# Designing a nanobody against a DcrB-related protein

The target is a DcrB-related protein from Pectobacteriaceae.

Target sequence: MSGYIDRQLDLMTQHFKGWKTQAREAIWLGNNILEGESLQASYIRDGQRIWQQQAVFALDSVQILVFTLSKTAAPSAADESRFNALLGSFTFNQ

Starting nanobody, numbered sequentially along the chain: QVQLQESGGGLVQPGGSLRLSCAASGDIFSIFLMGWYRQSPGKQRELVATIYFLGQTDHVYSVKGRFTISRENAKNAWYLQMNSLKPEDTGVYYCHALSQDKRHSWGQGTQVTVSS

Predicted starting complex, target first:
């Protein structure tokens, strides 16, 4: 997963104007069900900086979950807490 | 390698809507971006829309505001929602994936016909 994300971010820099990765860290889905990576990044679109909070999890060798929130301002501490709460509330509904 | 299967094409009147679907199988962890191309009669295949693995999207000018590419979480599938369809949108629509090592994968194509 980490090497895959490294490659994705390298390619994103090549494809998006003003791409910046502000933060990258380990994060868990649900009640420590699945470890993945969280990303805070931004890029320029139509003269405006778009900010994203993302989390990526590999369910297995063929399935990937991606969670994304976007806004036109840098994420606040409250935004981070809300995103983490969203991820922490996740359950597999079988 | 990645295998792609399109569905959702058909005949629709001008101003109508269609939703194209693409299902992917194989090495999903190799994908960098996914997209839709189209080929009108007598013309070359052209890009319509792109969605990156991390969720960013791009649409060509001629469809911006009318078409939306999206990806469904936990499923290896992406979609093209086509609204306000015009006769010039007629063509064969192809699902596309580009791997991190620059290999291209294509679906079989699905026909979209916009006609009164």
């Amino acid at each position: 997963m980490s090497g895959y994300i490294d490659r994705q971010l390298d390619l994103m820099t090549q494809h998006f104007k003003g791409w910046k990765t502000q933060a990258r860290e380990a994060i868990w889905l649900g009640n420590n069900i699945l470890e993945g990576e969280s990303l805070q990044a931004s890029y320029i679109r139509d003269g405006q900086r778009i900010w994203q909070q993302q989390a990526v999890f590999a369910l297995d060798s063929v399935q990937i979950l991606v969670f994304t929130l976007s806004k036109t301002a840098a994420p606040s501490a409250a935004d981070e807490s809300r995103f983490n709460a969203l991820l922490g509330s996740f359950t597999f509904n079988q | 390698q990645v295998q792609l299967q399109e569905s959702g094409g058909g005949l629709v009147q001008p101003g109508g809507s269609l939703r194209l679907s693409c299902a992917a199988s194989g090495d999903i962890f190799s994908i960098f971006l996914m997209g839709w191309y189209r080929q009108s009669p007598g013309k070359q295949r052209e890009l319509v829309a792109t969605i990156y693995f991390l969720g960013q999207t791009d649409h060509v000018y001629s469809v911006k505001g009318r078409f939306t590419i999206s990806r469904e979480n936990a499923k290896n599938a992406w979609y093209l929602q086509m609204n306000s369809l015009k006769p010039e949108d007629t063509g064969v629509y192809y699902c596309h994936a580009l791997s991190q090592d620059k290999r291209h994968s294509w679906g079989q194509g699905t026909q979209v016909t916009v006609s009164s």

All structures and effects on binding here are computed predictions, best read as informed guesses rather than measurements.

## 1. I31→F and Q100→F

The first mutant combines I31→F in the binder's CDR1 loop with Q100→F in CDR3. Its predicted interface is far worse than that of the starting design, which remains the baseline.

Originally, the I31 backbone hydrogen-bonds to target Y4 and Q8, while Q100 lies against Y4, R7 and L11 in the same helical region. The mutant cannot be placed confidently, so neither new ring can be singled out.

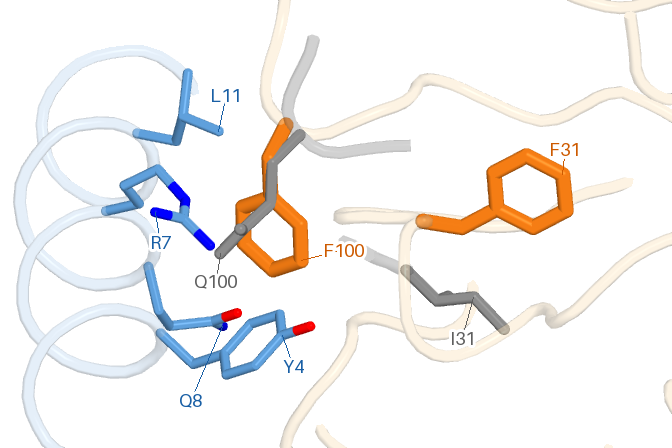
Q100→F and I31→F, with old side chains in gray, new ones in orange, and target Y4, R7, Q8 and L11 in blue. Only one of the repeated predictions is pictured each time, with dashes for its possible hydrogen bonds; the text follows the consensus of the predictions, so the two can differ.

## 2. M34→V and Q100→L

After M34→V in CDR1 and Q100→L in CDR3, predicted affinity stands above the baseline's. Both mutations are kept.

Leucine gives up glutamine's hydrogen bond to the target Y4 backbone and nestles against target Y4, R7 and Q8. The backbones of binder F29 and L54 gain hydrogen bonds to target Y4 and T68, respectively. Position 34 has no stable contact before or after. Leucine plausibly suits the helix's nonpolar surfaces, but the two effects cannot be separated.

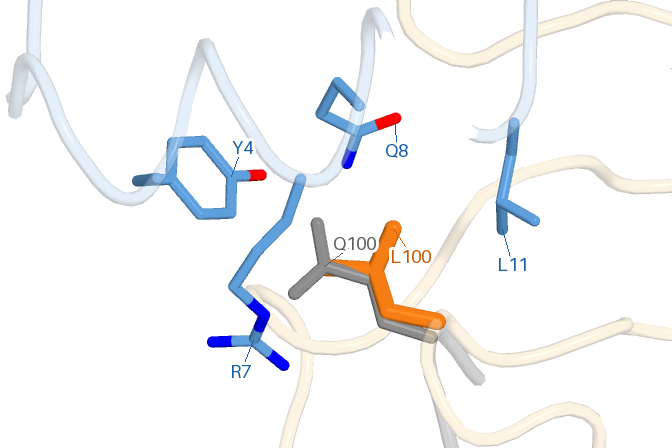
Q100→L beside target Y4, R7, Q8 and L11.

## 3. F53→Y

With F53→Y in CDR2, binding is expected to be weaker than in the baseline, so phenylalanine stays.

F53 touches target Y4, Q8, V56 and I64, whereas tyrosine keeps only Y4 and I64. Hydrogen bonds from binder L54 to target T68 and from binder R71 to target I64 also disappear. The added hydroxyl may be too bulky or polar for this partly hydrophobic spot.

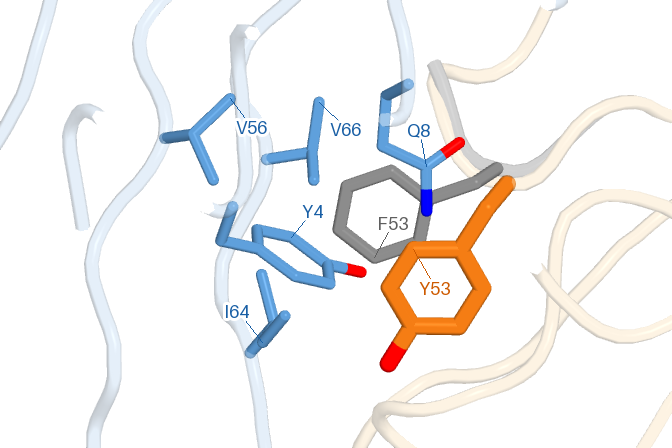
F53→Y among target Y4, Q8, V56, I64 and V66.

## 4. L100→F and H104→D

The CDR3 pair L100→F and H104→D gives a far poorer modelled interface than the baseline and is dropped.

L100 had rested on target Y4, R7 and Q8, while H104 had no lasting contact. No reliable binding arrangement emerges, leaving it unclear whether the larger ring, the new negative charge or both are responsible.

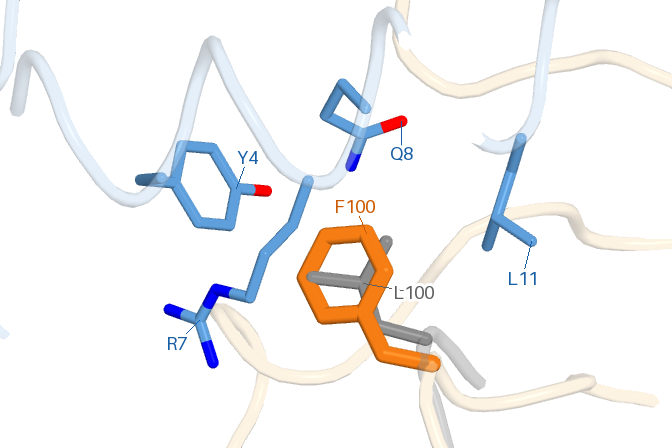
L100→F beside target Y4, R7, Q8 and L11.

## 5. F53→I

F53→I in CDR2 lifts predicted affinity above the baseline's and is carried forward.

Of phenylalanine's target partners, Y4, Q8, V56 and I64, isoleucine retains only Q8. Target Y4 also loses its hydrogen bond with binder F29 and its packing with binder L100, so the contacts do not explain the gain. Given the tyrosine result, a smaller nonpolar side chain may simply fit more comfortably.

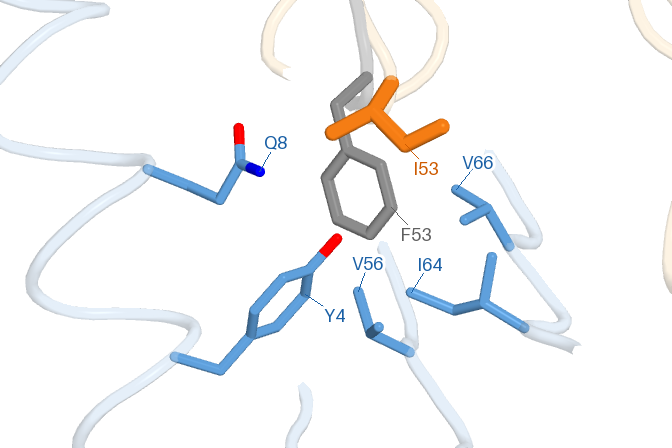
F53→I among target Y4, Q8, V56, I64 and V66.

## 6. I31→F and Y52→F

The mutant carrying I31→F in CDR1 and Y52→F in CDR2 is predicted to bind far more weakly. The baseline stands.

Beforehand, the I31 backbone bonds to target Q8, and Y52 sits against target M12, H15 and F16. Afterwards, the nanobody's placement is uncertain. Both mutants containing I31→F have fared badly, which suggests crowding, but removing the Y52 hydroxyl could also matter.

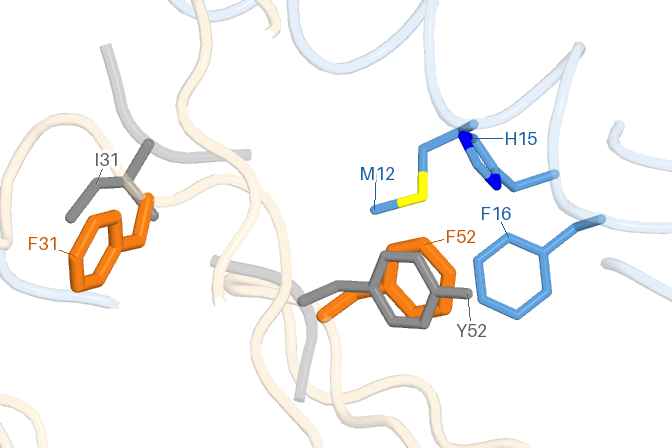
Y52→F and I31→F, shown with target M12, H15 and F16.

## 7. F29→R and Y52→M

With F29→R in CDR1 and Y52→M in CDR2, the computed interface is worse than the baseline's. Neither is kept.

Arginine retains target S61, V62 and I64 and hydrogen-bonds to the target D60 backbone, but loses the ring's contacts with target Y4, A58 and Q63. Binder N76 also loses its bond to target V62. Methionine keeps tyrosine's partners. Reduced packing at 29 is a plausible cause, though it is not isolated.

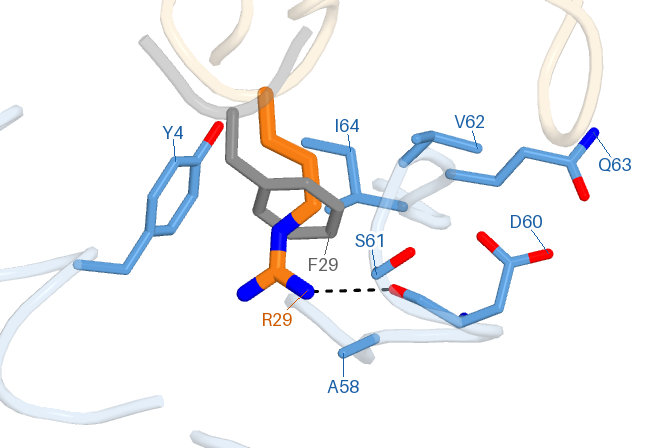
F29→R with target Y4, A58 and D60 through I64.

## 8. K102→R

Predicted affinity after K102→R in CDR3 is roughly level with the baseline's, and lysine stays.

Lysine only grazes target L11 and Q14, while arginine forms a hydrogen bond to Q14. Such a peripheral bond may gain little because water can satisfy the same groups.

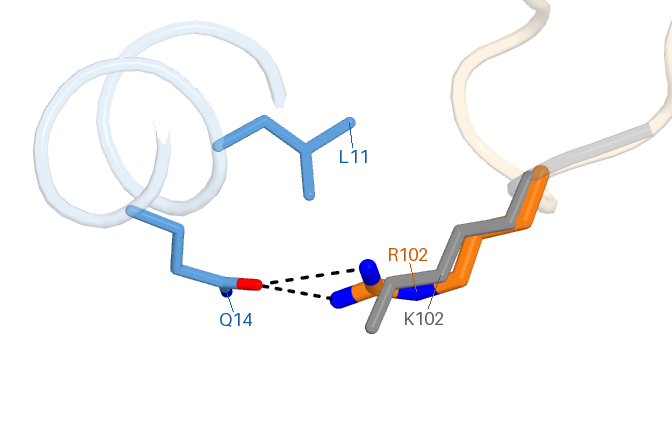
K102→R near target L11 and Q14.

## 9. I28→E

The CDR1 mutant I28→E is expected to bind more strongly and becomes the new baseline.

Isoleucine merely brushes target V62. Glutamate makes a backbone-to-backbone hydrogen bond with it, bonds to the backbone of target I64 and packs against that residue. This may anchor CDR1 where the target's loop becomes a strand.

Elsewhere, binder I53 trades target Q8 for I64, binder L100 regains target Y4, and binder A74 loses contacts with target I64 and L65.

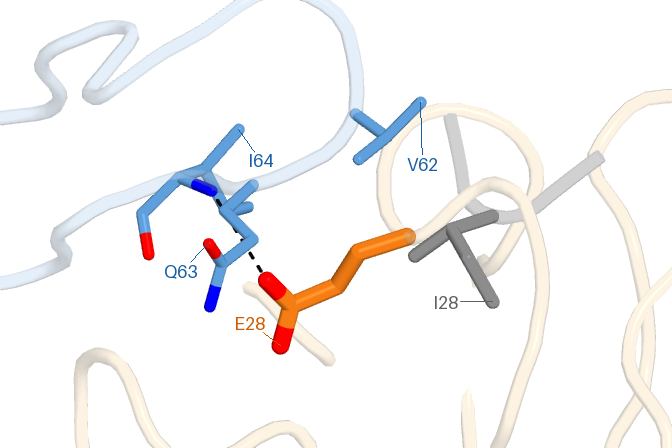
I28→E beside target V62, Q63 and I64.

## 10. F29→D

F29→D in CDR1 leaves the predicted interface far worse than the baseline's and is discarded.

The ring had spanned target Y4, A58 and S61 through I64. Aspartate holds no steady contact, and neighboring binder E28 loses its grip on target V62 and I64. A short, charged side chain apparently cannot replace the broad packing that supports this loop.

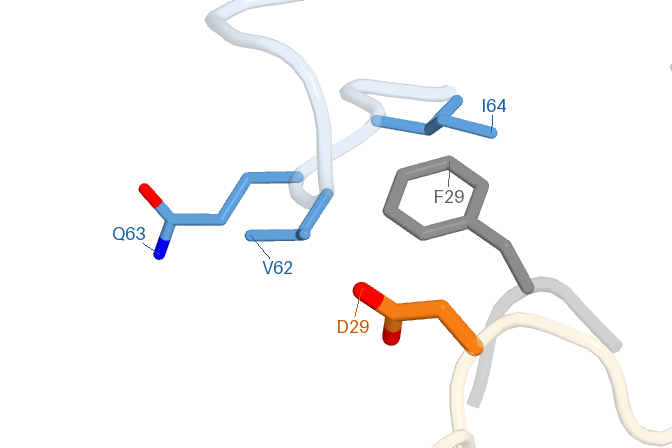
F29→D near target V62, Q63 and I64, with the old binder laid onto the new pose.

## 11. Y52→K

After Y52→K in CDR2, computed affinity falls far below the baseline's, so tyrosine remains.

Y52 covers target M12, H15 and F16, and the mutant finds no convincing binding position. This largely nonpolar, aromatic patch probably offers little to offset the cost of burying lysine's charge.

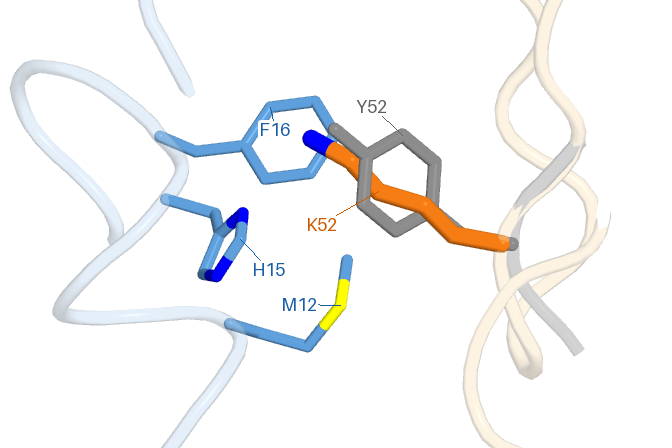
Y52→K laid onto the earlier design's pose, beside target M12, H15 and F16.

## 12. G26→S and F29→Y

With G26→S and F29→Y in CDR1, modelled binding is about as strong as in the baseline, which is retained.

Serine loses glycine's faint contact with target V62. Tyrosine keeps most of phenylalanine's packing, dropping target A58 but adding hydrogen bonds to the backbones of target D60 and Q63. Compared with arginine and aspartate, this suggests that an aromatic ring matters more at 29 than extra hydrogen bonds.

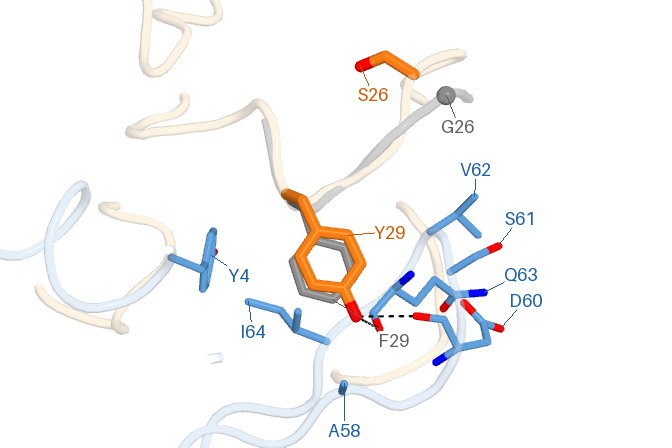
F29→Y and G26→S with target Y4, A58 and D60 through I64.

## 13. L100→F

On its own, L100→F in CDR3 yields a far worse predicted interface than the baseline. Leucine stays.

Its packing against target Y4, R7 and Q8 gives way to a complex with no dependable geometry. Both residues are hydrophobic, so size or shape is the likelier problem. This mutation may also have hurt mutant 4.

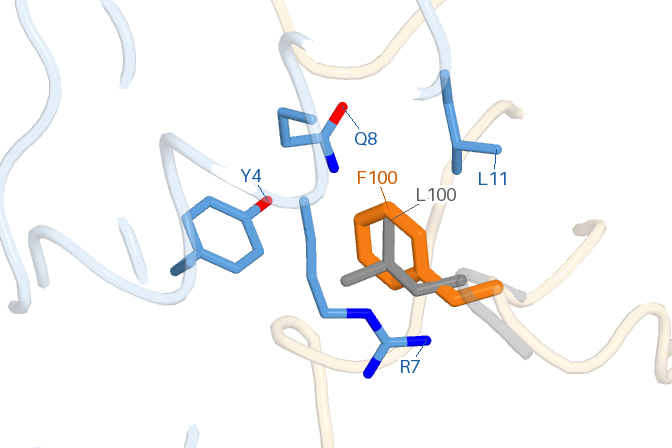
L100→F with target Y4, R7, Q8 and L11.

## 14. F32→R and Q56→R

F32→R in CDR1 and Q56→R in CDR2 put expected affinity far below the baseline's, and both are dropped.

F32 had covered target L11, M12 and H15. Q56 had fitted against target M12, F16, Y43 and Q52, hydrogen-bonding to the last. The mutant has no trustworthy placement. Long, charged side chains probably suit these rather hydrophobic surroundings poorly, though either mutation could dominate.

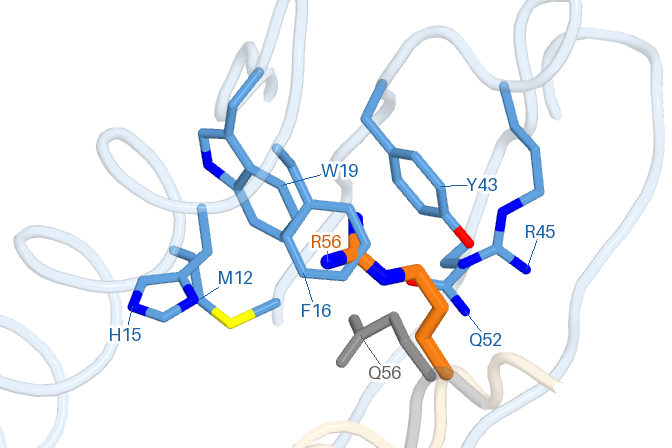
Q56→R laid onto the earlier design's pose, with target residues including M12, F16, Y43 and Q52.

## 15. D58→Y and L100→F

Combining D58→Y in CDR2 with L100→F in CDR3 makes predicted binding far weaker. The baseline is unchanged.

D58 lies against the oppositely charged target R45, which tyrosine scarcely reaches. F100 keeps leucine's partners this time, yet binder E28 loses its hold on target V62 and I64. The ring may fit only by shifting the nanobody. Since L100→F is damaging alone, the effect of D58→Y remains uncertain.

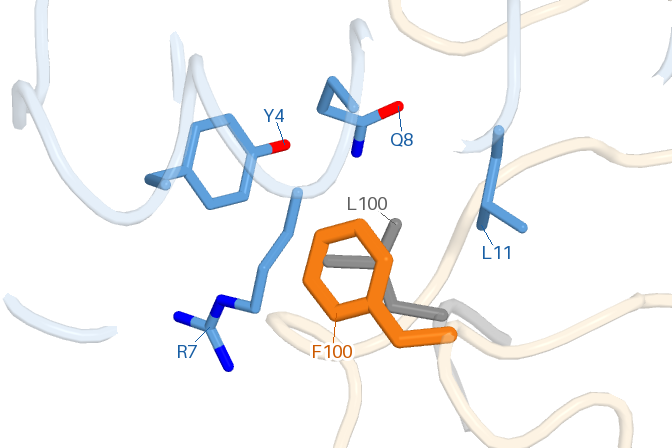
L100→F against target Y4, R7, Q8 and L11.

## 16. G26→E and D101→G

For G26→E in CDR1 with D101→G in CDR3, the modelled interface is far worse than the baseline's. Neither is adopted.

G26 only skims target V62, as D101 does target R7, so the contacts hardly explain why the mutant has no clear docking position. Altered loop flexibility is one possibility, and lost attraction to target R7 is another.

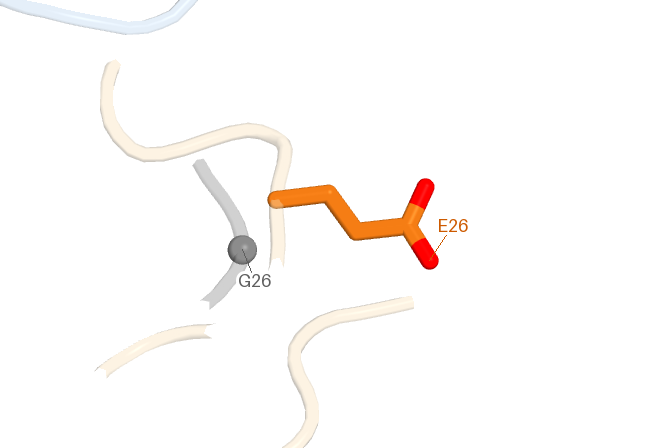
G26→E, with no target residue close enough to be drawn.

## What this target wants from a binder

The best design is mutant 9, carrying I28→E, M34→V, F53→I and Q100→L. It is predicted to bind far better than the starting nanobody, with moderate confidence in its interface.

Final sequence: QVQLQESGGGLVQPGGSLRLSCAASGDEFSIFLVGWYRQSPGKQRELVATIYILGQTDHVYSVKGRFTISRENAKNAWYLQMNSLKPEDTGVYYCHALSLDKRHSWGQGTQVTVSS

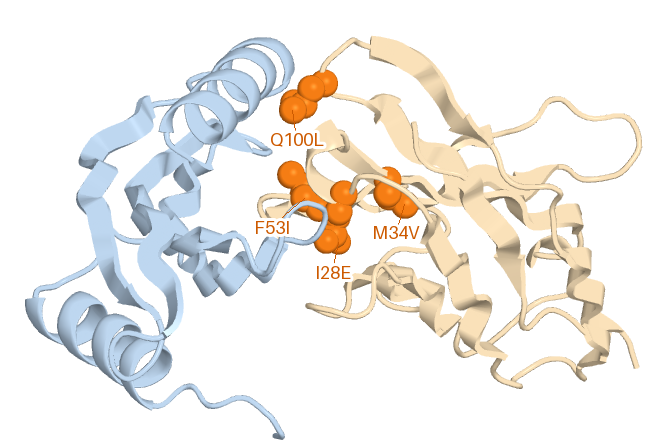
The final complex, with the target in pale blue, the binder in pale orange and the side chains that differ from the start as orange spheres.

Along the target's helical face, the predictions favor hydrophobic coverage: binder F32 and Y52 over target L11, M12, H15 and F16, and leucine at 100 against target Y4, R7 and Q8. Around target V62 and I64, they favor glutamate at 28, an aromatic ring at 29, and isoleucine over either ring tried at 53.

Hydrogen bonds complete the modelled interface. Binder L54, Q56 and T57 reach the target's strands, while framework residues R71, N73 and A74 engage the target from Q63 to V66. Their individual importance is untested.

The predictions argue against phenylalanine at 100, aspartate at 29 and lysine at 52. Paired mutations also cast doubt on phenylalanine at 31, arginine at 29, 32 or 56, and combining G26→E with D101→G. Overall, they favor well-fitting nonpolar side chains supported by hydrogen bonds to the target's backbone.